Student: The target is a bacterial YdhG-like domain-containing protein: MRPKPPKTPDDYVELQQGWVRHYVEYLREHVQAAAAVTETLMWGHLVYLSDGPVLLIRAEGKRVLFAFWRGKRLQEVAPTLRPVGNYEMATIEIHEGQLPSPAVIESLVSRAVLLNKQLGNPQDVS

The starting antibody Fv has a heavy chain (HC) and a light chain (LC), each numbered sequentially: VH: EVQLVESGGGLVQPGGSLRLSCAASGFTISRRTLSWVRQAPGKGLEWVATITGGSGNTYYLDSVKGRFTISRDSSKNTLYLQMNSLRAEDTAVYYCAPPGYSSKKYWGQGTLVTVSS VL: DIQMTQSPSSLSASVGDRVTITCKASQNVNQFLAWYQQKPGKAPKTLIYLAKILHTGVPSRFSGSGSGTDFTLTISSLQPEDFATYFCLQDYDRPYTFGQGTKVEIK

Backbone model:
């Protein structure tokens, strides 16, 4: 698992190995290129904030999870999003060789940020 | 629509300094990763330095580490390369360029740095 | 460091020929391989990124293939404006490294 908790997003990325680390670096680049989001560590994952949580990146040994808090509303942009967990969350499970294109990532992020601006913090939807 | 325009090259003696600029238009520089890449006369391309989008982390070719500093000014939408303690082997055309995985089509036109005594 | 080796270093071909340029990485670079075109006195232009994706406005006669360590740039029917030097780049792991280039000469 994690031998020591990372203190910063950069530390989190540096703990990853092989293609997983490179995919996380690629995803974080295009996430931050798409919108003015705040990158942080929360719950042991990279979390991106704009009017509440927008998305997370979670590195696992043989896959990378790319999950959106309102991902159910983004399935037209990326049909590989599978609804999971709480809220309107949906996740793209990325395996080696399955990296989403820059255009798809930027579209997902831009729309997700806009949804938070229009609808408020997805954790507060009641 | 994306344009990168380098400037600040010139002739300098060994041990001297230069500051290169790369003015960007058509995108927000602070949200994209950009690199400096150089090409010595008659030679191939060599990556020099990268500054990441968002966090602004910097990475350098070992031979320029401690001498060169990559930076940006978000208010001017401009990338910089401060080059100190210049050596003859630093002679090259310097380009600013997006990463290889980027959807951007063109590099800048380059700016020539000549280091000679 | 990951070394990128292009083959051939130069070639001569006629207009209309199929041209193939290879790039071999010393280590797995996954799909993080780009192809650039450079004409004399000009800046490089991106042709292909992520090994296979044509950049916007690049003619369809250009294509890329491969993953891991072995990559190929193909020009299906060489045109006079394709006279240039071609470079590959891996940006999988730092330091990012270019191939030494392949000069394509018409005739």
């Amino acid at each position: 698992m994690r031998p020591k908790p990372p203190k910063t997003p950069d530390d989190y990325v540096e703990l990853q190995q092989g293609w997983v680390r490179h995919y996380v670096e690629y995803l974080r680049e295009h996430v931050q290129a798409a919108a003015a989001v705040t990158e942080t560590l929360m719950w042991g994952h990279l979390v991106y904030l704009s009017d509440g949580p927008v998305l997370l990146i979670r590195a696992e040994g043989k896959r990378v999870l790319f999950a959106f808090w309102r991902g159910k509303r983004l399935q037209e942009v990326a049909p590989t999003l599978r609804p999971v967990g709480n809220y309107e969350m949906a996740t793209i499970e990325i395996h080696e060789g399955q990296l989403p294109s820059p255009a798809v990532i930027e579209s997902l992020v831009s729309r997700a940020v806009l949804l938070n601006k229009q609808l408020g913090n997805p954790q507060d939807v009641s | 629509e994306v344009q990168l325009v380098e400037s600040g090259g010139g002739l300098v003696q060994p041990g001297g300094s230069l500051r290169l600029s790369c003015a960007a238009s058509g995108f927000t520089i602070s949200r994209r990763t950009l690199s400096w890449v150089r090409q010595a006369p008659g030679k191939g391309l060599e990556w020099v330095a990268t500054i990441t989008g968002g966090s602004g982390n910097t990475y350098y070719l070992d031979s320029v580490k401690g001498r060169f500093t990559i930076s940006r000014d978000s208010s001017k939408n401009t990338l910089y390369l401060q080059m100190n303690s210049l050596r003859a082997e630093d002679t090259a055309v310097y380009y600013c360029a997006p990463p290889g995985y980027s959807s951007k089509k063109y590099w800048g036109q380059g700016t020539l740095v000549t280091v000679s005594s | 460091d990951i070394q990128m080796t292009q083959s051939p270093s130069s070639l001569s071909a006629s207009v209309g020929d199929r041209v193939t340029i290879t790039c071999k990485a010393s280590q797995n670079v996954n799909q993080f391989l780009a192809w650039y075109q450079q004409k004399p006195g000009k800046a490089p232009k991106t042709l292909i990124y992520l090994a296979k994706i044509l950049h916007t406005g690049v003619p369809s006669r250009f294509s890329g293939s491969g993953s891991g360590t072995d990559f190929t740039l193909t020009i299906s029917s060489l045109q006079p404006e394709d006279f240039a030097t071609y470079f590959c780049l891996q940006d999988y792991d730092r330091p990012y490294t270019f191939g030494q280039g392949t000069k394509v000469e018409i005739k």

Tutor: Every structure and binding outcome here comes from a prediction model rather than a measurement.

Student: How does HC p.Thr33Val/LC p.Gln31Glu/LC p.Tyr92Arg/LC p.Tyr96Leu compare with the start?

Tutor: It ranks far worse, so the start remains the reference. There, HC Thr33 hydrogen-bonds to target Glu29, LC Gln31 to target Tyr23, and LC Tyr92 to target Trp19 and His22, while LC Tyr96 has no consistent contact. The new design cannot be placed reliably, and no single replacement can be blamed.

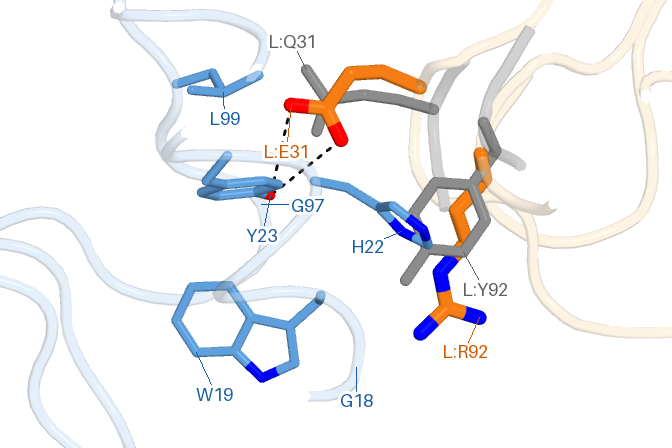
LC p.Tyr92Arg/LC p.Gln31Glu, with old side chains gray, new ones orange, and target residues including Trp19, His22 and Tyr23 blue. In every panel, a dashed line is a polar contact in that particular model; only those that persist from model to model count as bonds in the text.

Student: What about HC p.Thr33Ser?

Tutor: It ranks better and becomes the reference. Serine keeps this CDR-H1 position's backbone and side-chain hydrogen bonds to target Glu29, and HC Arg31 gains one to the backbone of target Ala33. Dropping the methyl while keeping the hydroxyl may let the loop settle more comfortably.

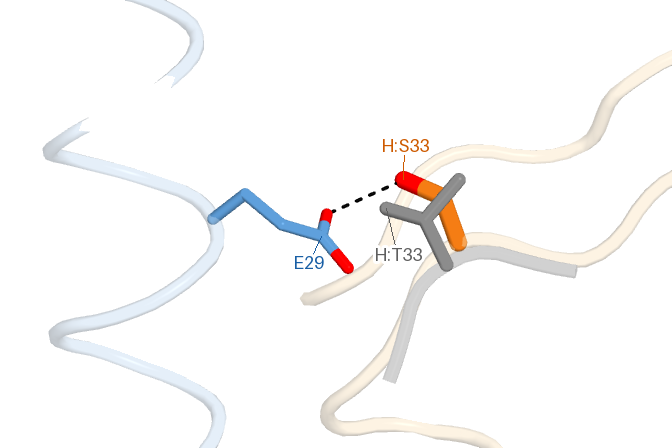
HC p.Thr33Ser with target Glu29.

Student: And HC p.Pro99Leu, in CDR-H3?

Tutor: That is predicted to be helpful and is carried forward. Proline only grazes target Glu29, and leucine makes no lasting contact, so the contacts don't explain the gain. Perhaps removing proline's ring relaxes the loop backbone.

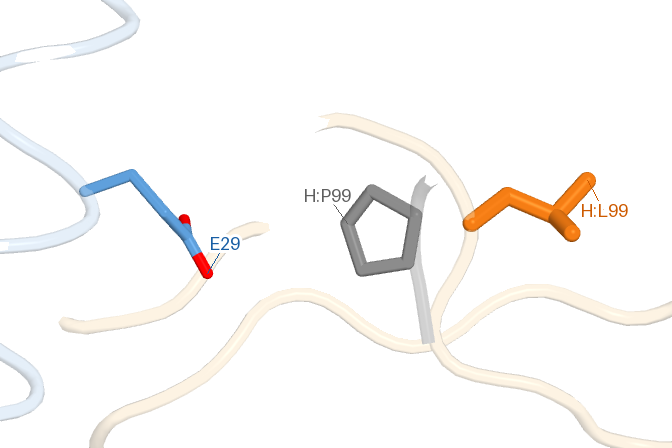
HC p.Pro99Leu with target Glu29.

Student: What comes of HC p.Thr52Ile/LC p.Asn30Leu/LC p.Tyr92Gln/LC p.Asp93Asn?

Tutor: The modelled interface improves, and all four enter the reference. LC Leu30 trades asparagine's hydrogen bonds with target Tyr23 and Glu96 for packing against Trp19 and His22, rings that plausibly suit a nonpolar neighbour. LC Gln92 still rests against target His22 but loses a backbone hydrogen bond, LC Asn93 touches that histidine less than aspartate does, and HC position 52 still has no steady partner.

Elsewhere, HC Tyr101 gains packing and a hydrogen bond with target His22, HC Arg31 bonds to target Gln32's backbone, and HC Asn57 loses its bond to target Asp10. The credit belongs to the set.

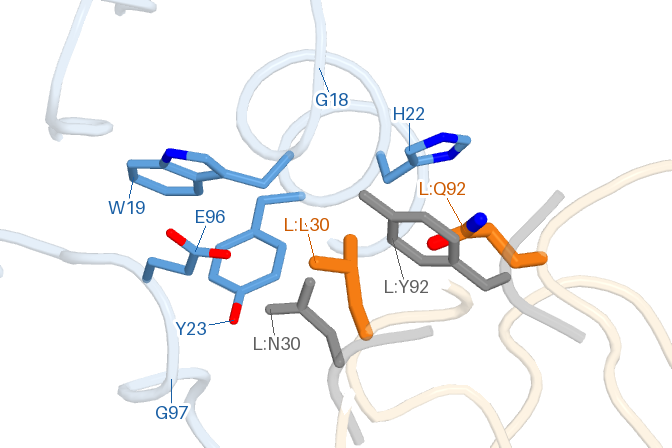
LC p.Asn30Leu/LC p.Tyr92Gln with target Trp19, His22, Tyr23 and Glu96.

Student: How does HC p.Ser33Ile/HC p.Tyr101His/HC p.Ser103Lys/LC p.Gln31Glu fare?

Tutor: It is a far poorer predicted binder and is dropped. The pose shifts. HC Ile33, lacking a hydroxyl, lies against target Glu29, His30 and Ala33 without serine's hydrogen bonds. HC His101 abandons target His22, Glu25 and Tyr26 for His30, and HC Arg31 leaves target Gln32 and Ala33 for Ser110. HC position 103 stays peripheral, and LC Glu31 preserves the contacts with target Tyr23. Their effects cannot be separated.

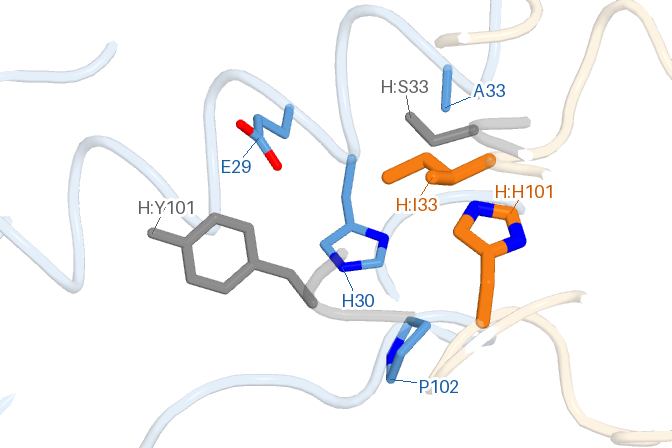
HC p.Tyr101His/HC p.Ser33Ile with target Glu29, His30, Ala33 and Pro102.

Student: What of HC p.Arg31His/HC p.Ser33Asp/LC p.Leu30Thr/LC p.Ile53Leu?

Tutor: This ranks far worse than the reference, with no dependable pose. It alters the HC residues holding target Glu29, Gln32 and Ala33, the LC leucine against target Trp19 and His22, and a marginal LC contact with target Ser101. HC Asp33 might repel target Glu29, but that replacement isn't isolated.

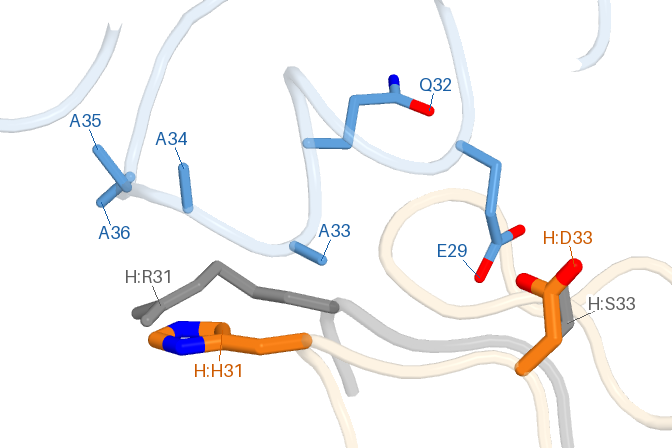
HC p.Arg31His/HC p.Ser33Asp with target Glu29, Gln32 and Ala33.

Student: Suppose the only replacement is HC p.Tyr101Ser.

Tutor: The modelled interface deteriorates. In the reference, this CDR-H3 tyrosine hydrogen-bonds to target His22 and lies across His22, Glu25 and Tyr26. Serine keeps contact with target Tyr26 and bonds to His30, but seems too small to cover that helical patch. HC Ser33 also loses its backbone bond to target Glu29.

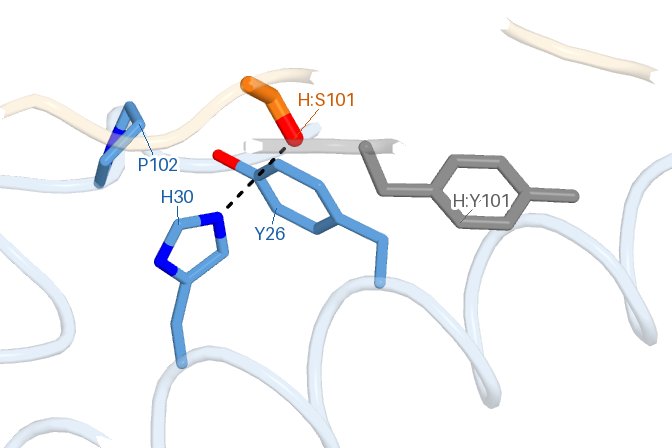
HC p.Tyr101Ser with target Tyr26, His30 and Pro102.

Student: And HC p.Tyr101Val?

Tutor: Valine is predicted to be very harmful, leaving the antibody's placement uncertain. Short, branched and nonpolar, it offers neither tyrosine's reach nor a side-chain hydrogen bond, which may be why it costs more than serine.

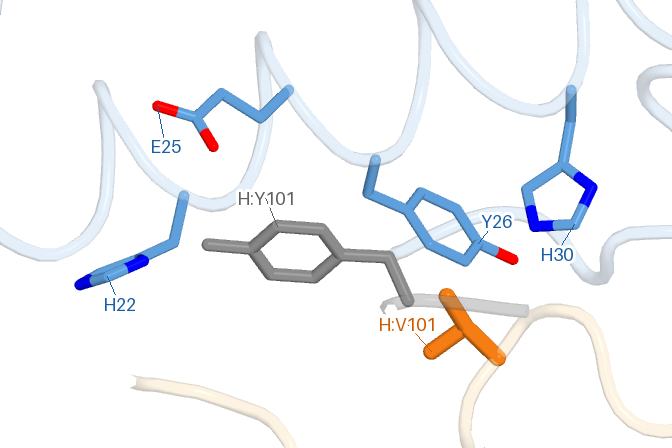
HC p.Tyr101Val with target His22, Glu25, Tyr26 and His30.

Student: What happens with HC p.Arg31Phe/HC p.Tyr101Trp/LC p.Gln31Pro/LC p.Asn93Asp?

Tutor: It ranks far worse, and no trustworthy pose emerges. Three hydrogen-bonding residues go together: HC Arg31, HC Tyr101 and LC Gln31, the partner of target Tyr23. LC Asn93 only skims target His22. The design cannot tell us how tryptophan would do alone.

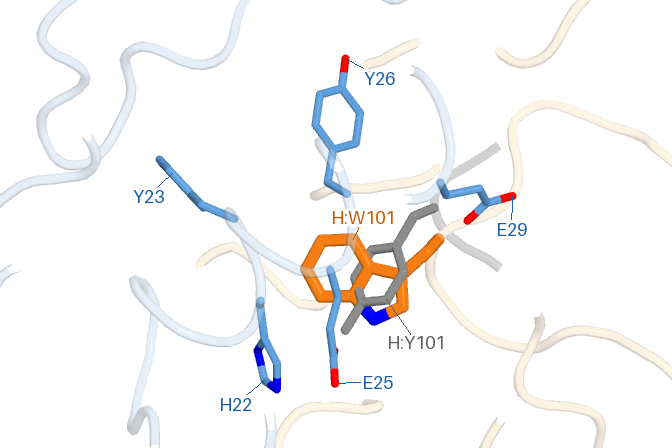
HC p.Tyr101Trp with target His22, Glu25, Tyr26 and Glu29.

Student: How about HC p.Asn57His/HC p.Tyr101Asn/LC p.Gln92Leu/LC p.Asn93His?

Tutor: That gives a much poorer predicted binder. HC Asn101 leaves tyrosine's patch and merely brushes target His30 and Pro102, while the other replaced positions keep similar contacts. HC Arg31 loses its bond to target Gln32, and HC Ser33 its backbone bond to target Glu29. Losing tyrosine is a plausible cause, though unproven here.

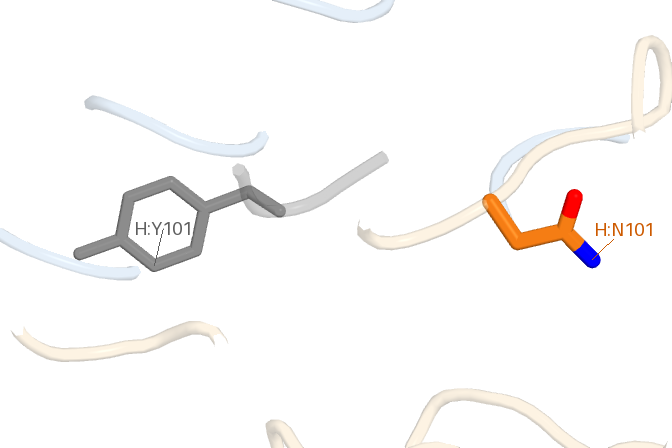
A close-up of HC p.Tyr101Asn.

Student: What does HC p.Ser103Glu do?

Tutor: It is predicted to be harmful. This CDR-H3 serine lightly touches target His30. Glutamate reaches target Pro102 but brings its negative charge near Glu106. Repulsion probably outweighs the added packing, including that of HC Tyr101 against target Glu29.

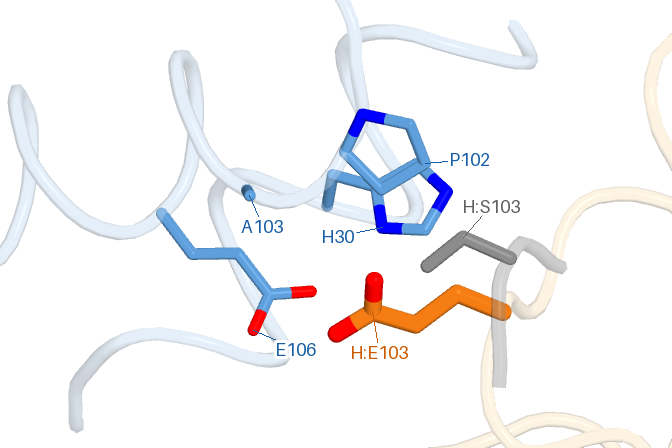
HC p.Ser103Glu with target His30, Pro102 and Glu106.

Student: And HC p.Arg32Glu/HC p.Gly54Ala/HC p.Tyr101Phe/LC p.Gln31Leu?

Tutor: The modelled interface deteriorates sharply. Reversing HC Arg32's charge removes its salt bridge with target Glu106. HC Phe101 still covers target Glu25 and Tyr26 and adds Glu29 and His30, but loses His22, which tyrosine hydrogen-bonds. LC Leu31 leaves target Tyr23 for Gly97. HC Ala54 settles against target Gln32, while HC Arg31 lets go of it. Several of these losses could contribute.

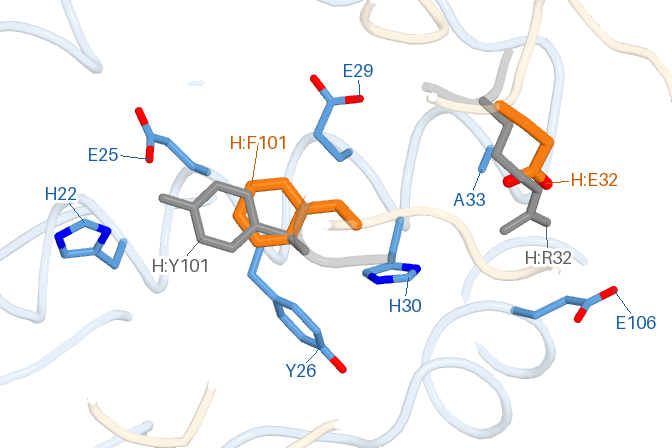
HC p.Tyr101Phe/HC p.Arg32Glu with target His22, Tyr26, Ala33 and Glu106.

Student: How does HC p.Arg32Asn fare by itself?

Tutor: It ranks far worse. Short, neutral asparagine only grazes target Ala33, and the salt bridge to Glu106 disappears. HC Ser33 loses its backbone bond to target Glu29, and HC Tyr101 its packing against target His22. New contacts, such as HC Asn57's bond to target Asp10, don't compensate, suggesting that the charge pair anchors CDR-H1.

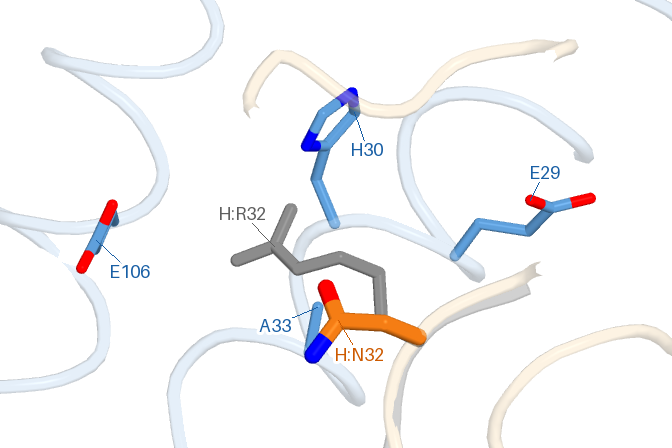
HC p.Arg32Asn with target Glu29, His30, Ala33 and Glu106.

Student: What about HC p.Tyr101Arg?

Tutor: Arginine makes a poorer predicted binder. It lies against target Tyr26 and bonds to His30 through its own backbone, but gives up target His22 and Glu25. HC Arg31 and Ser33 also lose hydrogen bonding. Length apparently cannot stand in for tyrosine's flat ring and hydroxyl.

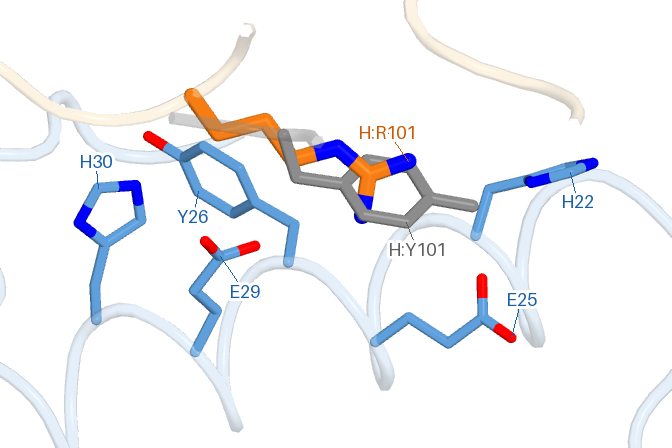
HC p.Tyr101Arg with target His22, Glu25, Tyr26 and His30.

Student: And HC p.Arg31Gly?

Tutor: The design ranks worse. Arginine hydrogen-bonds to the backbone of target Gln32 and Ala33 and rests against Gln32 and Ala35, whereas glycine keeps only faint contact. Carbonyls exposed near a helix end probably suit a long, positive hydrogen-bond donor.

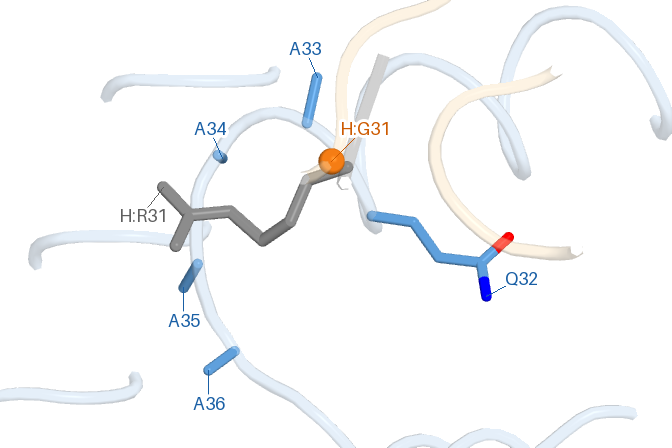
HC p.Arg31Gly with target Gln32, Ala33 and Ala35.

Student: What is the effect of LC p.Tyr49Trp, in the framework?

Tutor: It is predicted to be very harmful. Either ring sits against target Pro102, but with tryptophan, LC Leu50 loses that proline and HC Tyr101 stops packing against target His22. The larger ring may crowd its neighbours out of position.

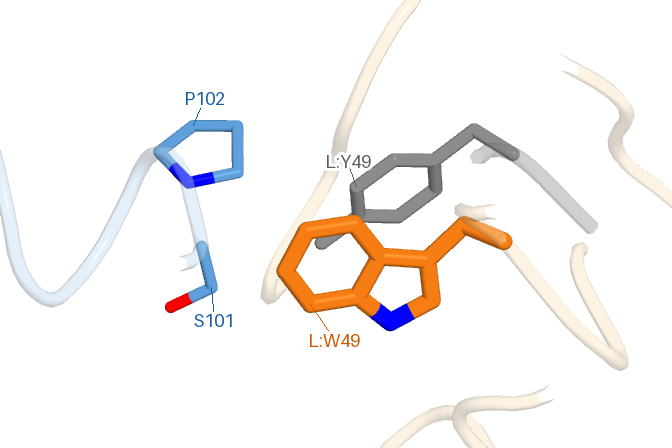
LC p.Tyr49Trp with target Ser101 and Pro102.

Student: Which design is best overall?

Tutor: The one carrying HC p.Thr33Ser/HC p.Thr52Ile/HC p.Pro99Leu/LC p.Asn30Leu/LC p.Tyr92Gln/LC p.Asp93Asn. It ranks far better than the start, and its interface is predicted with confidence. Its sequence is: VH: EVQLVESGGGLVQPGGSLRLSCAASGFTISRRSLSWVRQAPGKGLEWVATIIGGSGNTYYLDSVKGRFTISRDSSKNTLYLQMNSLRAEDTAVYYCAPLGYSSKKYWGQGTLVTVSS VL: DIQMTQSPSSLSASVGDRVTITCKASQNVLQFLAWYQQKPGKAPKTLIYLAKILHTGVPSRFSGSGSGTDFTLTISSLQPEDFATYFCLQDQNRPYTFGQGTKVEIK

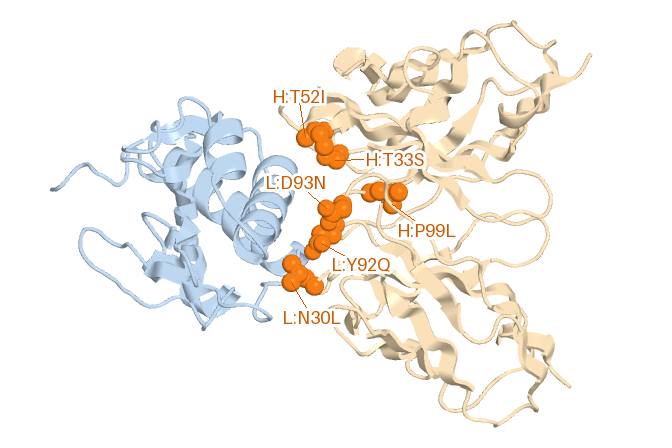
The whole final complex, with the target pale blue, the binder pale orange, and side chains that differ from the start as orange spheres.

Student: What does this target want from a binder?

Tutor: In the HC, the predictions favor arginine at 31 for the target's helix end, arginine at 32 for target Glu106, a small hydroxyl at 33 for target Glu29, and tyrosine at 101 across target His22, Glu25 and Tyr26. They also prefer leucine to proline at HC 99, for reasons the contacts leave open.

In the LC, the favored design has nonpolar or aromatic side chains against the target's rings: Leu30 meets target Trp19 and His22, Phe32 meets target Tyr23 and Tyr26, and Tyr49 and Leu50 meet target Pro102. LC Gln31 hydrogen-bonds to target Tyr23, and LC Gln92 rests against target His22. Of these LC positions, only 49 is varied alone.

The predictions argue against removing either HC arginine, replacing HC Tyr101, putting a negative charge near target Glu106, or enlarging LC Tyr49 to tryptophan.